Mutating a minibinder against a pentapeptide repeat protein

A tryptophan lay among the loops of the binding site on the target, a pentapeptide repeat-containing protein from Oscillatoriales. Its broad indole ring had other aromatic side chains and several lysines for neighbors. The binder was a helical miniprotein of 93 residues. All structures and effects on binding described here were computed, and none was measured.

Target sequence: MKPPETSANSILMSPRELLDRYAAGKRGFIGVNLQCADLRGAVLKDILLWQANLKSANLSGADLSNAHLFANLIQTNLSGADLSSAKLIYADLRKADLTRAKLFKTNLKGADLRGADLRGAKLIYTNLDGANLKGANLKGVILFAVNLNQANLVGTDLSETTLIKTDTRYTILSESEENQDIKY

Starting binder: PTELEKLIEELAEEVEEAEEGEDVLEVLRNLIRMLRATAKDPAGREERVKALRELIKKFKEFKKNPTEKTSQEVLDAGEDVYEEIMKVIKANQ

Here is the predicted structure of the unmutated complex.
């Protein structure tokens, strides 16, 4: 039923090939397969990774400022990464490590962050409209002027989270809303 | 053909004619594939039309004057198109 080929069979790009092409000035890496890639500390500002596969890649400490990451980022290590002004709309970030990430002006609208670890991350002017953060860990997060409209934060730990100029009136916060029979 | 289908083919023609901006062209070719794949779905069609008109406008401006600024304007308009496509895709899941 499914197409017989996977992206791994058609296109697999090594970290070295990615970095060489990036150093040569290329910014468009559409649909590339970077699953499990070691890109720790890589300088990848302005990179266009539309529909890339970055599942389980290690981008800890990477400079991804202004990057387009409309991508599969399941279980990706983004700890300490600079995602300032990056665009991750509808990105799949389930179980991603975003600890200590810089999320200044980052667009995460509609992103799937279920089970993601955001401890110590800085979310400043961050757009989380419609994002799914169910079960995410927000301990130590600073939320300044963050758009949480329609975001699902059921099961998040906000106990050491600082919220400044951040409206939660339209945010899903309670398991009771999740437990209503008619809502399932 | 629908207005959306007409605009998709207009963008495809504009992209095929372009001689500069390969990174931008790769993004636009991706969007054209996604637009074609969702073109028959009536949900959100007007929103896709609106976003696509703006993208075509910005791309024509880019072709006349390919700068970092006009390139970024195309990418911003492309993000709006991508968002409307993803709304359609998510609605069908």
């Amino acid at each position: 039923m499914k197409p017989p080929e996977t992206s791994a069979n058609s296109i697999l790009m090594s970290p070295r090939e990615l970095l060489d092409r990036y150093a040569a000035g290329k910014r468009g890496f559409i649909g590339v397969n970077l699953q499990c890639a070691d890109l720790r500390g890589a300088v990848l500002k302005d990179i266009l990774l539309w529909q890339a596969n970055l599942k389980s890649a290690n981008l800890s400490g990477a400079d991804l400022s202004n990057a387009h990451l409309f991508a599969n980022l399941i279980q990706t290590n983004l700890s300490g990464a600079d995602l300032s002004s990056a665009k991750l709309i509808y990105a799949d970030l389930r179980k991603a490590d975003l600890t200590r990430a810089k999320l200044f002006k980052t667009n995460l609208k509609g992103a799937d962050l279920r089970g993601a670890d955001l401890r110590g991350a800085k979310l400043i002017y961050t757009n989380l409209d419609g994002a799914n953060l169910k079960g995410a860990n927000l301990k130590g997060v600073i939320l300044f002027a963050v758009n949480l409209n329609q975001a699902n934060l059921v099961g998040t730990d906000l106990s050491e989270t600082t919220l400044i100029k951040t409206d939660t009136r339209y945010t899903i916060l309670s398991e009771s809303e999740e437990n209503q029979d008619i809502k399932y | 053909p629908t207005e959306l289908e007409k605009l998709i083919e207009e963008l495809a023609e504009e992209v095929e004619e372009a001689e500069e901006g390969e990174d931008v062209l790769e993004v636009l070719r991706n969007l054209i594939r996604m637009l074609r794949a969702t073109a028959k779905d009536p949900a959100g069609r007007e929103e896709r039309v609106k976003a696509l008109r703006e993208l075509i406008k910005k791309f024509k401006e880019f072709k006349k004057n390919p700068t970092e600024k006009t390139s970024q304007e195309v990418l911003d308009a492309g993000e709006d198109v991508y968002e409307e496509i993803m709304k359609v895709i998510k609605a069908n899941q």

Binder helices 2 and 4 faced the site. V27 and L31 of helix 2 and Y82 of helix 4 lay against the tryptophan, target W50, while acidic binder residues paired with target K26, K87 and K109. Each candidate was made from the running best, initially the starting binder, and compared with it. Mutations always refer to the binder.

Candidate 1. In silico, E83Y with M86W lowered affinity for the target sharply. On helix 4, E83 had formed a salt bridge with target K109, and M86 had rested against target Y90. The variant could not be placed reliably on the target. Losing the charge pair or crowding the site with large rings could have been responsible, and the starting binder was retained.

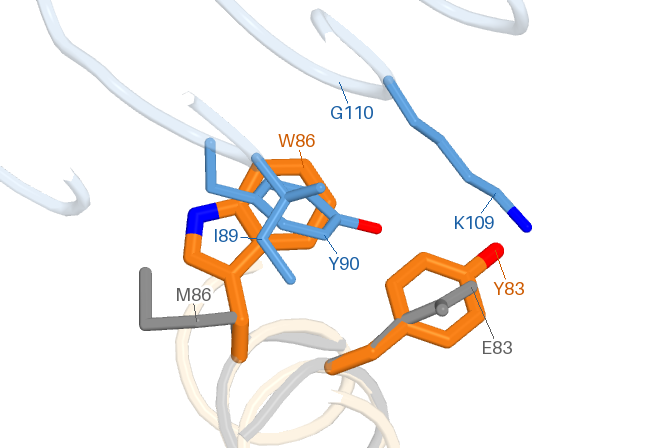
E83Y and M86W overlaid on the earlier pose near target I89, Y90 and K109, with old side chains gray, new ones orange and target residues blue. In every panel, a dashed line is a polar contact in that particular model; some don't hold up in repeat predictions, and the text doesn't count them.

Candidate 2. For L75V with K87S, both on helix 4, predicted binding was much lower. L75 had nestled against target L48 and H68, whereas the shorter valine only grazed target W50 and H68. Serine removed the positive charge of binder K87 from beside target K109 and just brushed target Y90. Binder N30 and E79 gained hydrogen bonds, but E79 and Y82 both lost touch with target I89. The loss of nonpolar contact probably outweighed any relief of repulsion.

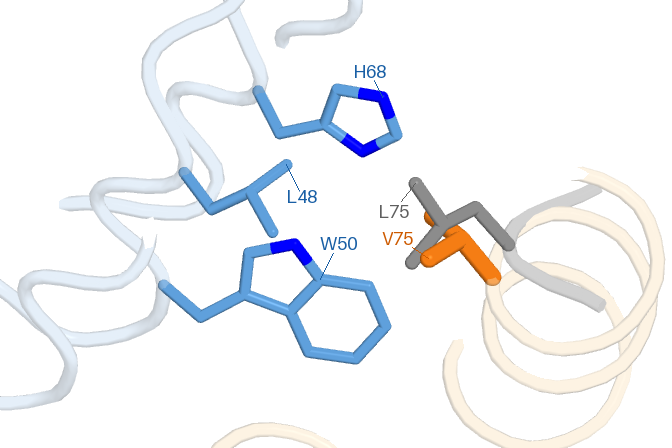
L75V beside target L48, W50 and H68.

Candidate 3. D23R was a probable impairment, and a large one. D23, on helix 2, had lain against target R27 and G28 and hydrogen-bonded to their backbone. With arginine there, no dependable complex emerged. A short carboxylate can accept hydrogen bonds from backbone amides, which the arginine side chain cannot, and the new positive charge may also have been repelled by this basic loop.

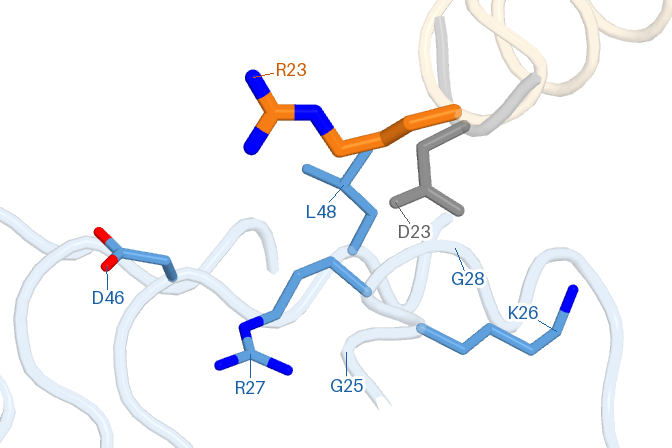
D23R beside target K26, R27 and G28.

Candidate 4. Here E26H with E79Q greatly reduced modelled binding. E26, on helix 2, had formed a salt bridge with target K26. E79, on helix 4, had touched target F70 and I89, paired with target K87 and hydrogen-bonded to target N107. The variant's position on the target was uncertain. Both mutations removed a negative charge opposite a lysine, but their effects could not be separated.

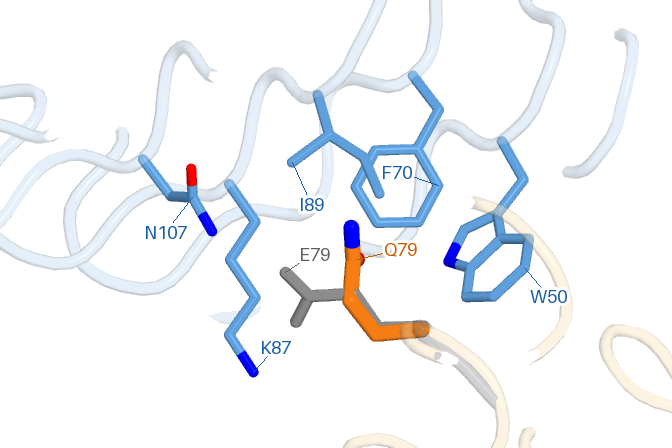
E79Q overlaid on the earlier pose among target F70, K87, I89 and N107.

Candidate 5. M34F with E79A was expected to weaken affinity severely. M34, on helix 2, had leaned on target Q51, and no trustworthy arrangement was found for the variant. The rigid phenyl ring may have fitted poorly where methionine could bend, or alanine may have been too small to cover target F70. The starting binder remained the running best.

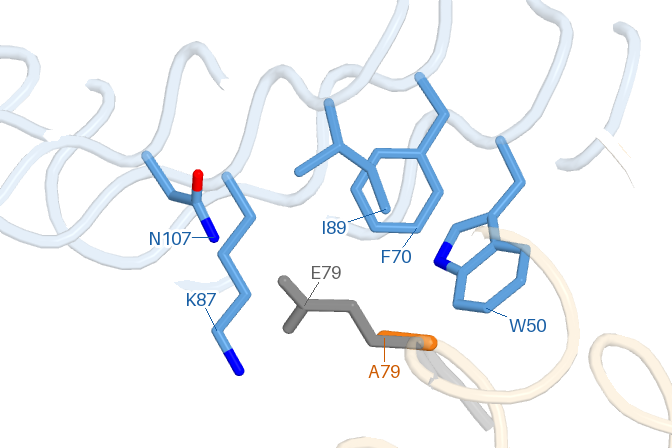
E79A overlaid on the earlier pose among target F70, K87, I89 and N107.

Candidate 6. For E16K with Y82F, computed binding was higher. Position 16, on helix 1, made no lasting contact with the target as either residue. Phenylalanine at 82 lay against target W50, F70 and I89 just as tyrosine had, suggesting that the ring sufficed for this hydrophobic patch. The contacts did not explain the gain, and neither mutation could be credited alone. Both were carried into the new running best.

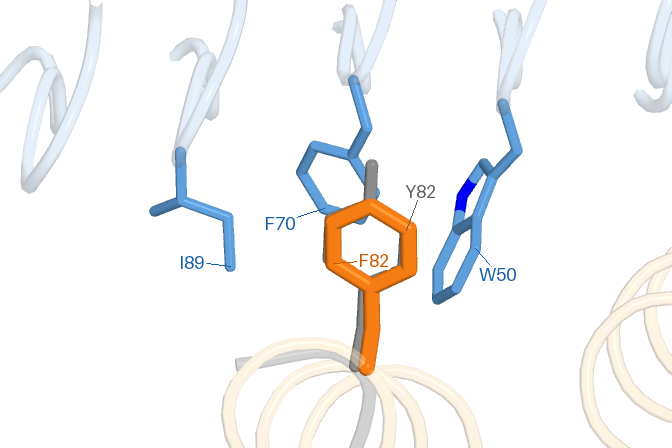
Y82F against target W50, F70 and I89.

Candidate 7. E26R with M86K was a probable major setback, and the pair was dropped. The binder no longer had a well-defined place on the target. Arginine put a positive charge where E26 had paired with target K26, and lysine put another where methionine had covered target Y90. Either could plausibly have been unwelcome on a surface already rich in lysine.

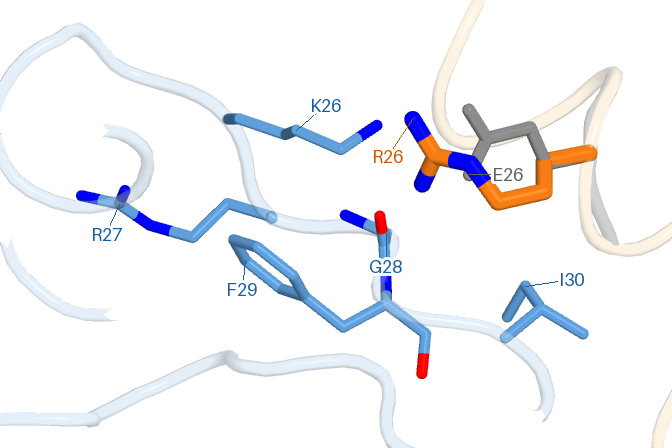
E26R overlaid on the earlier pose near target K26, R27 and I30.

Candidate 8. Here F82W with E83D cut predicted binding steeply, leaving no credible model of the complex. Tryptophan may have been too large for the space that F82 occupied among target W50, F70 and I89. Aspartate preserved the charge of E83 but, being one methylene shorter, may have reached target K109 less well.

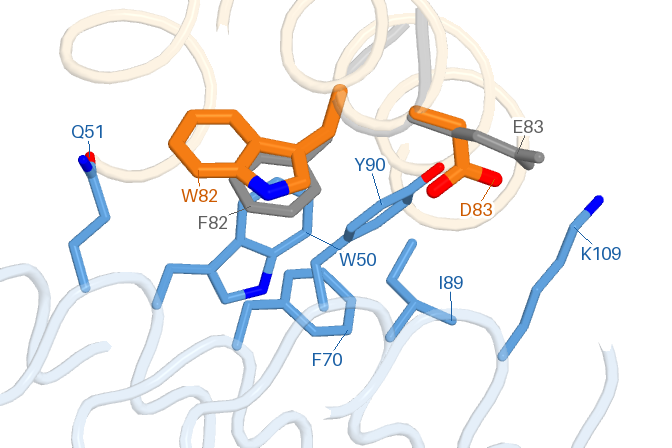
F82W and E83D overlaid on the earlier pose near target W50, F70, I89 and K109.

Candidate 9. In silico, M34L with E83Q weakened affinity greatly, and the binding geometry was left in doubt. Leucine introduced a branch where M34 had met target Q51. Glutamine kept the length of E83 but lacked the charge for a salt bridge with target K109. Together with the tyrosine and aspartate variants, this suggested that position 83 needed both charge and reach, although each had come with a second mutation.

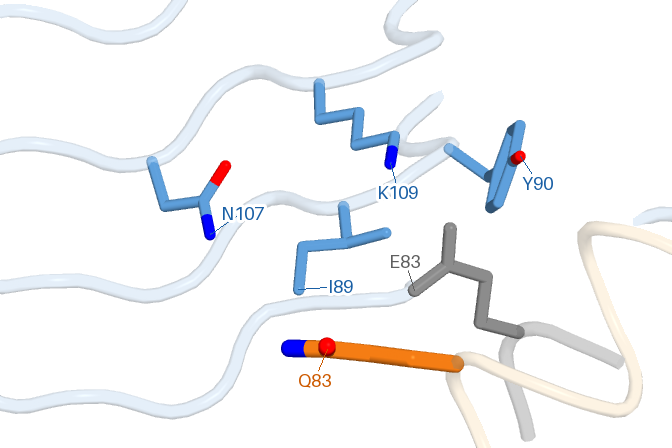
E83Q near target I89, Y90, N107 and K109.

Candidate 10. For D23Q with F82W, modelled binding was far lower, with no reliable placement. Glutamine, longer than aspartate and uncharged, may have been unable to hold the backbone of target R27 and G28 in the same way. F82W again added bulk beside target W50 and F70, so the damage could have arisen on either helix.

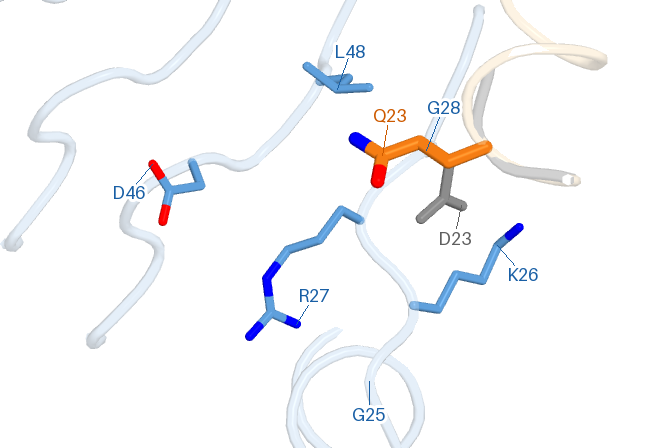
D23Q overlaid on the earlier pose near target K26, R27 and G28.

Candidate 11. N30L was a probable improvement. In the running best, N30 on helix 2 had touched target I30 and hydrogen-bonded to target Q51. Leucine gave up that bond but fitted against target I30, W50 and Q51 together. Binder E26 also gained contact with target I30, and binder F82 met target Q51 as M34 lost it. Extending the nonpolar cover over the tryptophan was apparently worth more than the hydrogen bond. N30L joined the running best.

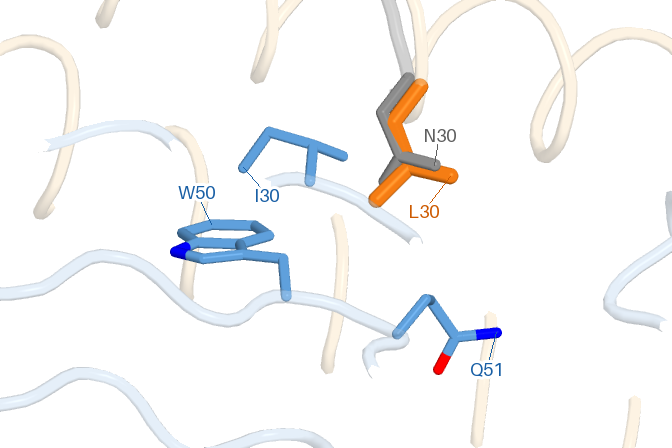
N30L against target I30, W50 and Q51.

Candidate 12. Here L30Y lowered predicted binding. Tyrosine touched the same target residues as leucine, I30, W50 and Q51, and even added a hydrogen bond to the glutamine. Binder F82, however, lost its contact with target Q51. The larger ring may have disturbed the fit between the helices and the target. As with asparagine, a hydrogen bond from this position did not make up for the absence of leucine, which was kept.

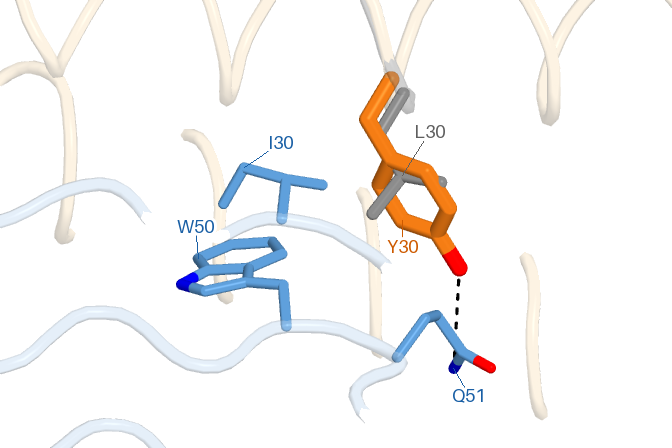
L30Y against target I30, W50 and Q51.

Candidate 13. In silico, E26G reduced affinity for the target. Glutamate had paired with target K26 and lain along target I30. Glycine lost the salt bridge and scarcely reached the isoleucine, and a separate contact between binder I89 and target P3 also disappeared. The missing side chain was the likeliest cause, though glycine also tends to destabilize helices. E26 stayed.

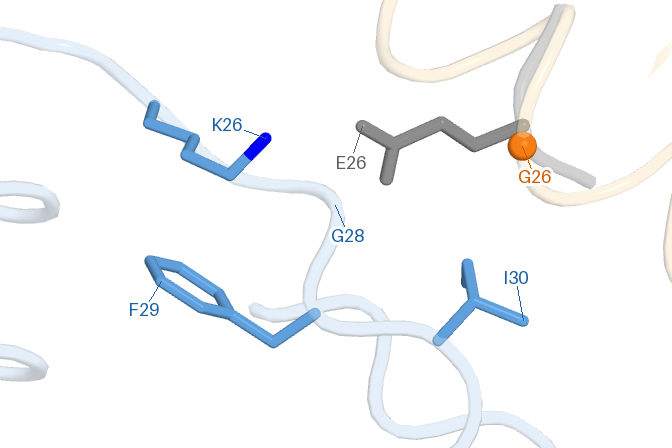
E26G near target K26, G28 and I30.

Candidate 14. For E79I with F82Y, computed binding was higher. Isoleucine gave up the glutamate's salt bridge with target K87 and its contact with target I89, but still touched target F70 and K87 and newly reached target W50 and H68. Binder D76 also lost its salt bridge with target K87. The restored Y82 kept its ring against target W50, F70 and I89 and now hydrogen-bonded to target Q51.

A hydrophobic side chain may have suited the aromatic surroundings of position 79 better than a charge, whereas the earlier glutamine and alanine had offered neither a salt bridge nor much nonpolar bulk. The tyrosine's hydrogen bond could also have helped, and both mutations passed into the running best.

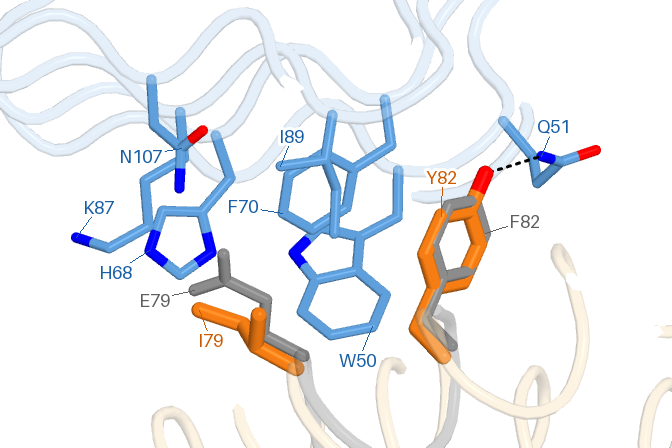
E79I and F82Y among target W50, Q51, H68, F70 and K87.

Candidate 15. G78Y with I79L was a probable impairment of large size, and the complex could not be modelled with confidence. G78, on helix 4, had only skimmed target W50, so a tyrosine there may have had no room. Leucine was about as hydrophobic as isoleucine but branched differently, which might have spoiled the fit against target H68 and F70.

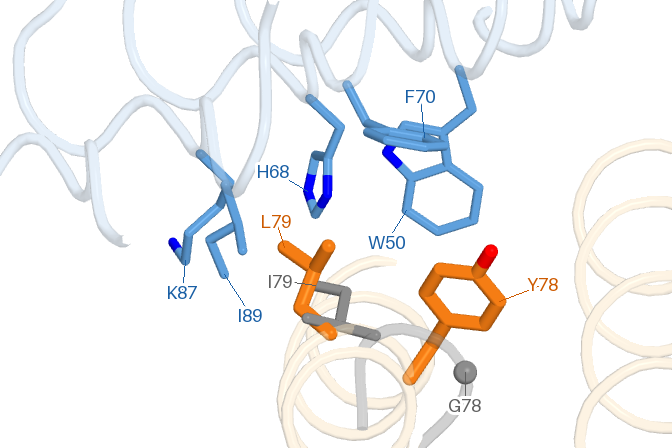
G78Y and I79L near target W50, H68 and F70.

Candidate 16. Here M86E lowered expected binding drastically, with no convincing bound arrangement. Methionine had offered target Y90 a flexible, nonpolar surface, and a carboxylate would probably have been costly to strip of water against that ring. The earlier tryptophan and lysine variants were also consistent with a need for a slender, uncharged side chain.

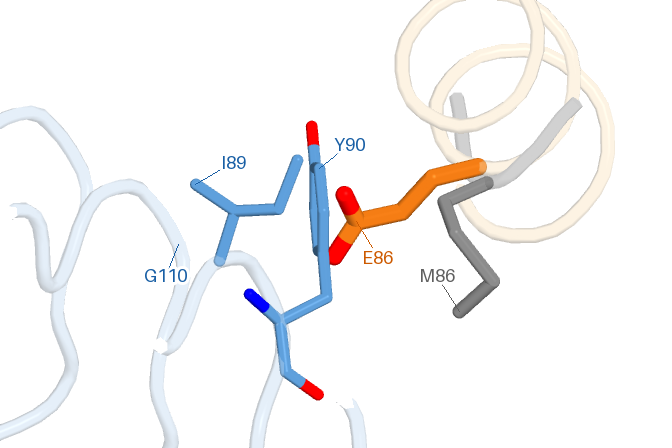
M86E overlaid on the earlier pose near target I89, Y90 and G110.

Candidate 17. In silico, I79P caused a large fall in affinity, and the binder's placement became uncertain. I79 had spanned target W50, H68, F70 and K87. Proline has less reach and no backbone amide hydrogen, so it probably both reduced this contact and distorted helix 4.

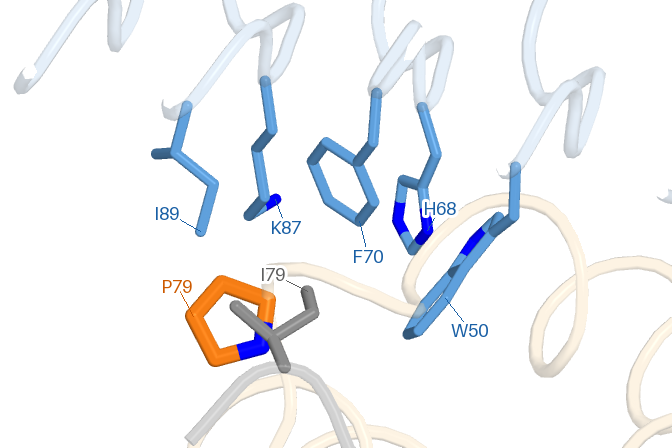
I79P overlaid on the earlier pose among target W50, H68, F70 and K87.

The best design overall was candidate 14, which carried E16K, N30L and E79I, with position 82 back to its original tyrosine. Its predicted binding was far better than that of the starting binder, and its interface was modelled with confidence.

Final binder: PTELEKLIEELAEEVKEAEEGEDVLEVLRLLIRMLRATAKDPAGREERVKALRELIKKFKEFKKNPTEKTSQEVLDAGIDVYEEIMKVIKANQ

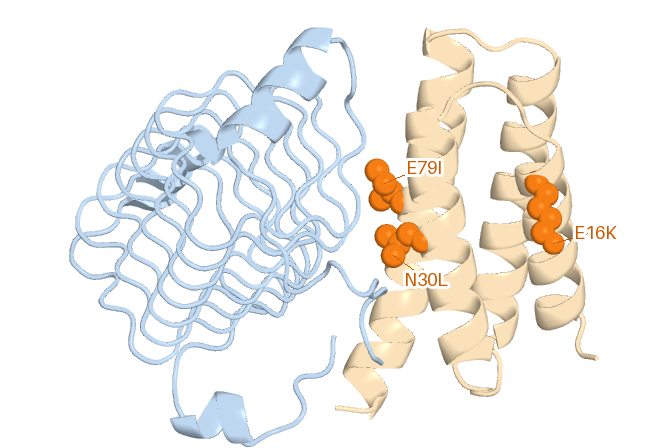
The whole final complex, with the target pale blue, the binder pale orange and side chains that differ from the start shown as orange spheres.

For this target, the predictions favored a hydrophobic center around target W50, formed by binder V27, L30, L31, I79 and Y82, with L75 extending it to target L48 and H68. Leucine was preferred to asparagine or tyrosine at binder position 30. Position 82 accepted phenylalanine or tyrosine, and the best design paired tyrosine with isoleucine at 79. Methionine at 86 suited target Y90.

Around that center, the predictions favored acidic binder residues: D23 against the backbone of target R27 and G28, D23 and E26 paired with target K26, and E83 paired with target K109. The salt bridges to target K87 could be given up when I79 and Y82 were present.

The clearest things to avoid, each tested alone, were arginine at binder position 23, glycine at 26, tyrosine at 30, proline at 79 and glutamate at 86. Large rings at 78 or 86, tryptophan at 82, valine at 75 and replacements of M34 or E83 were also disfavored, though only in combination with other mutations.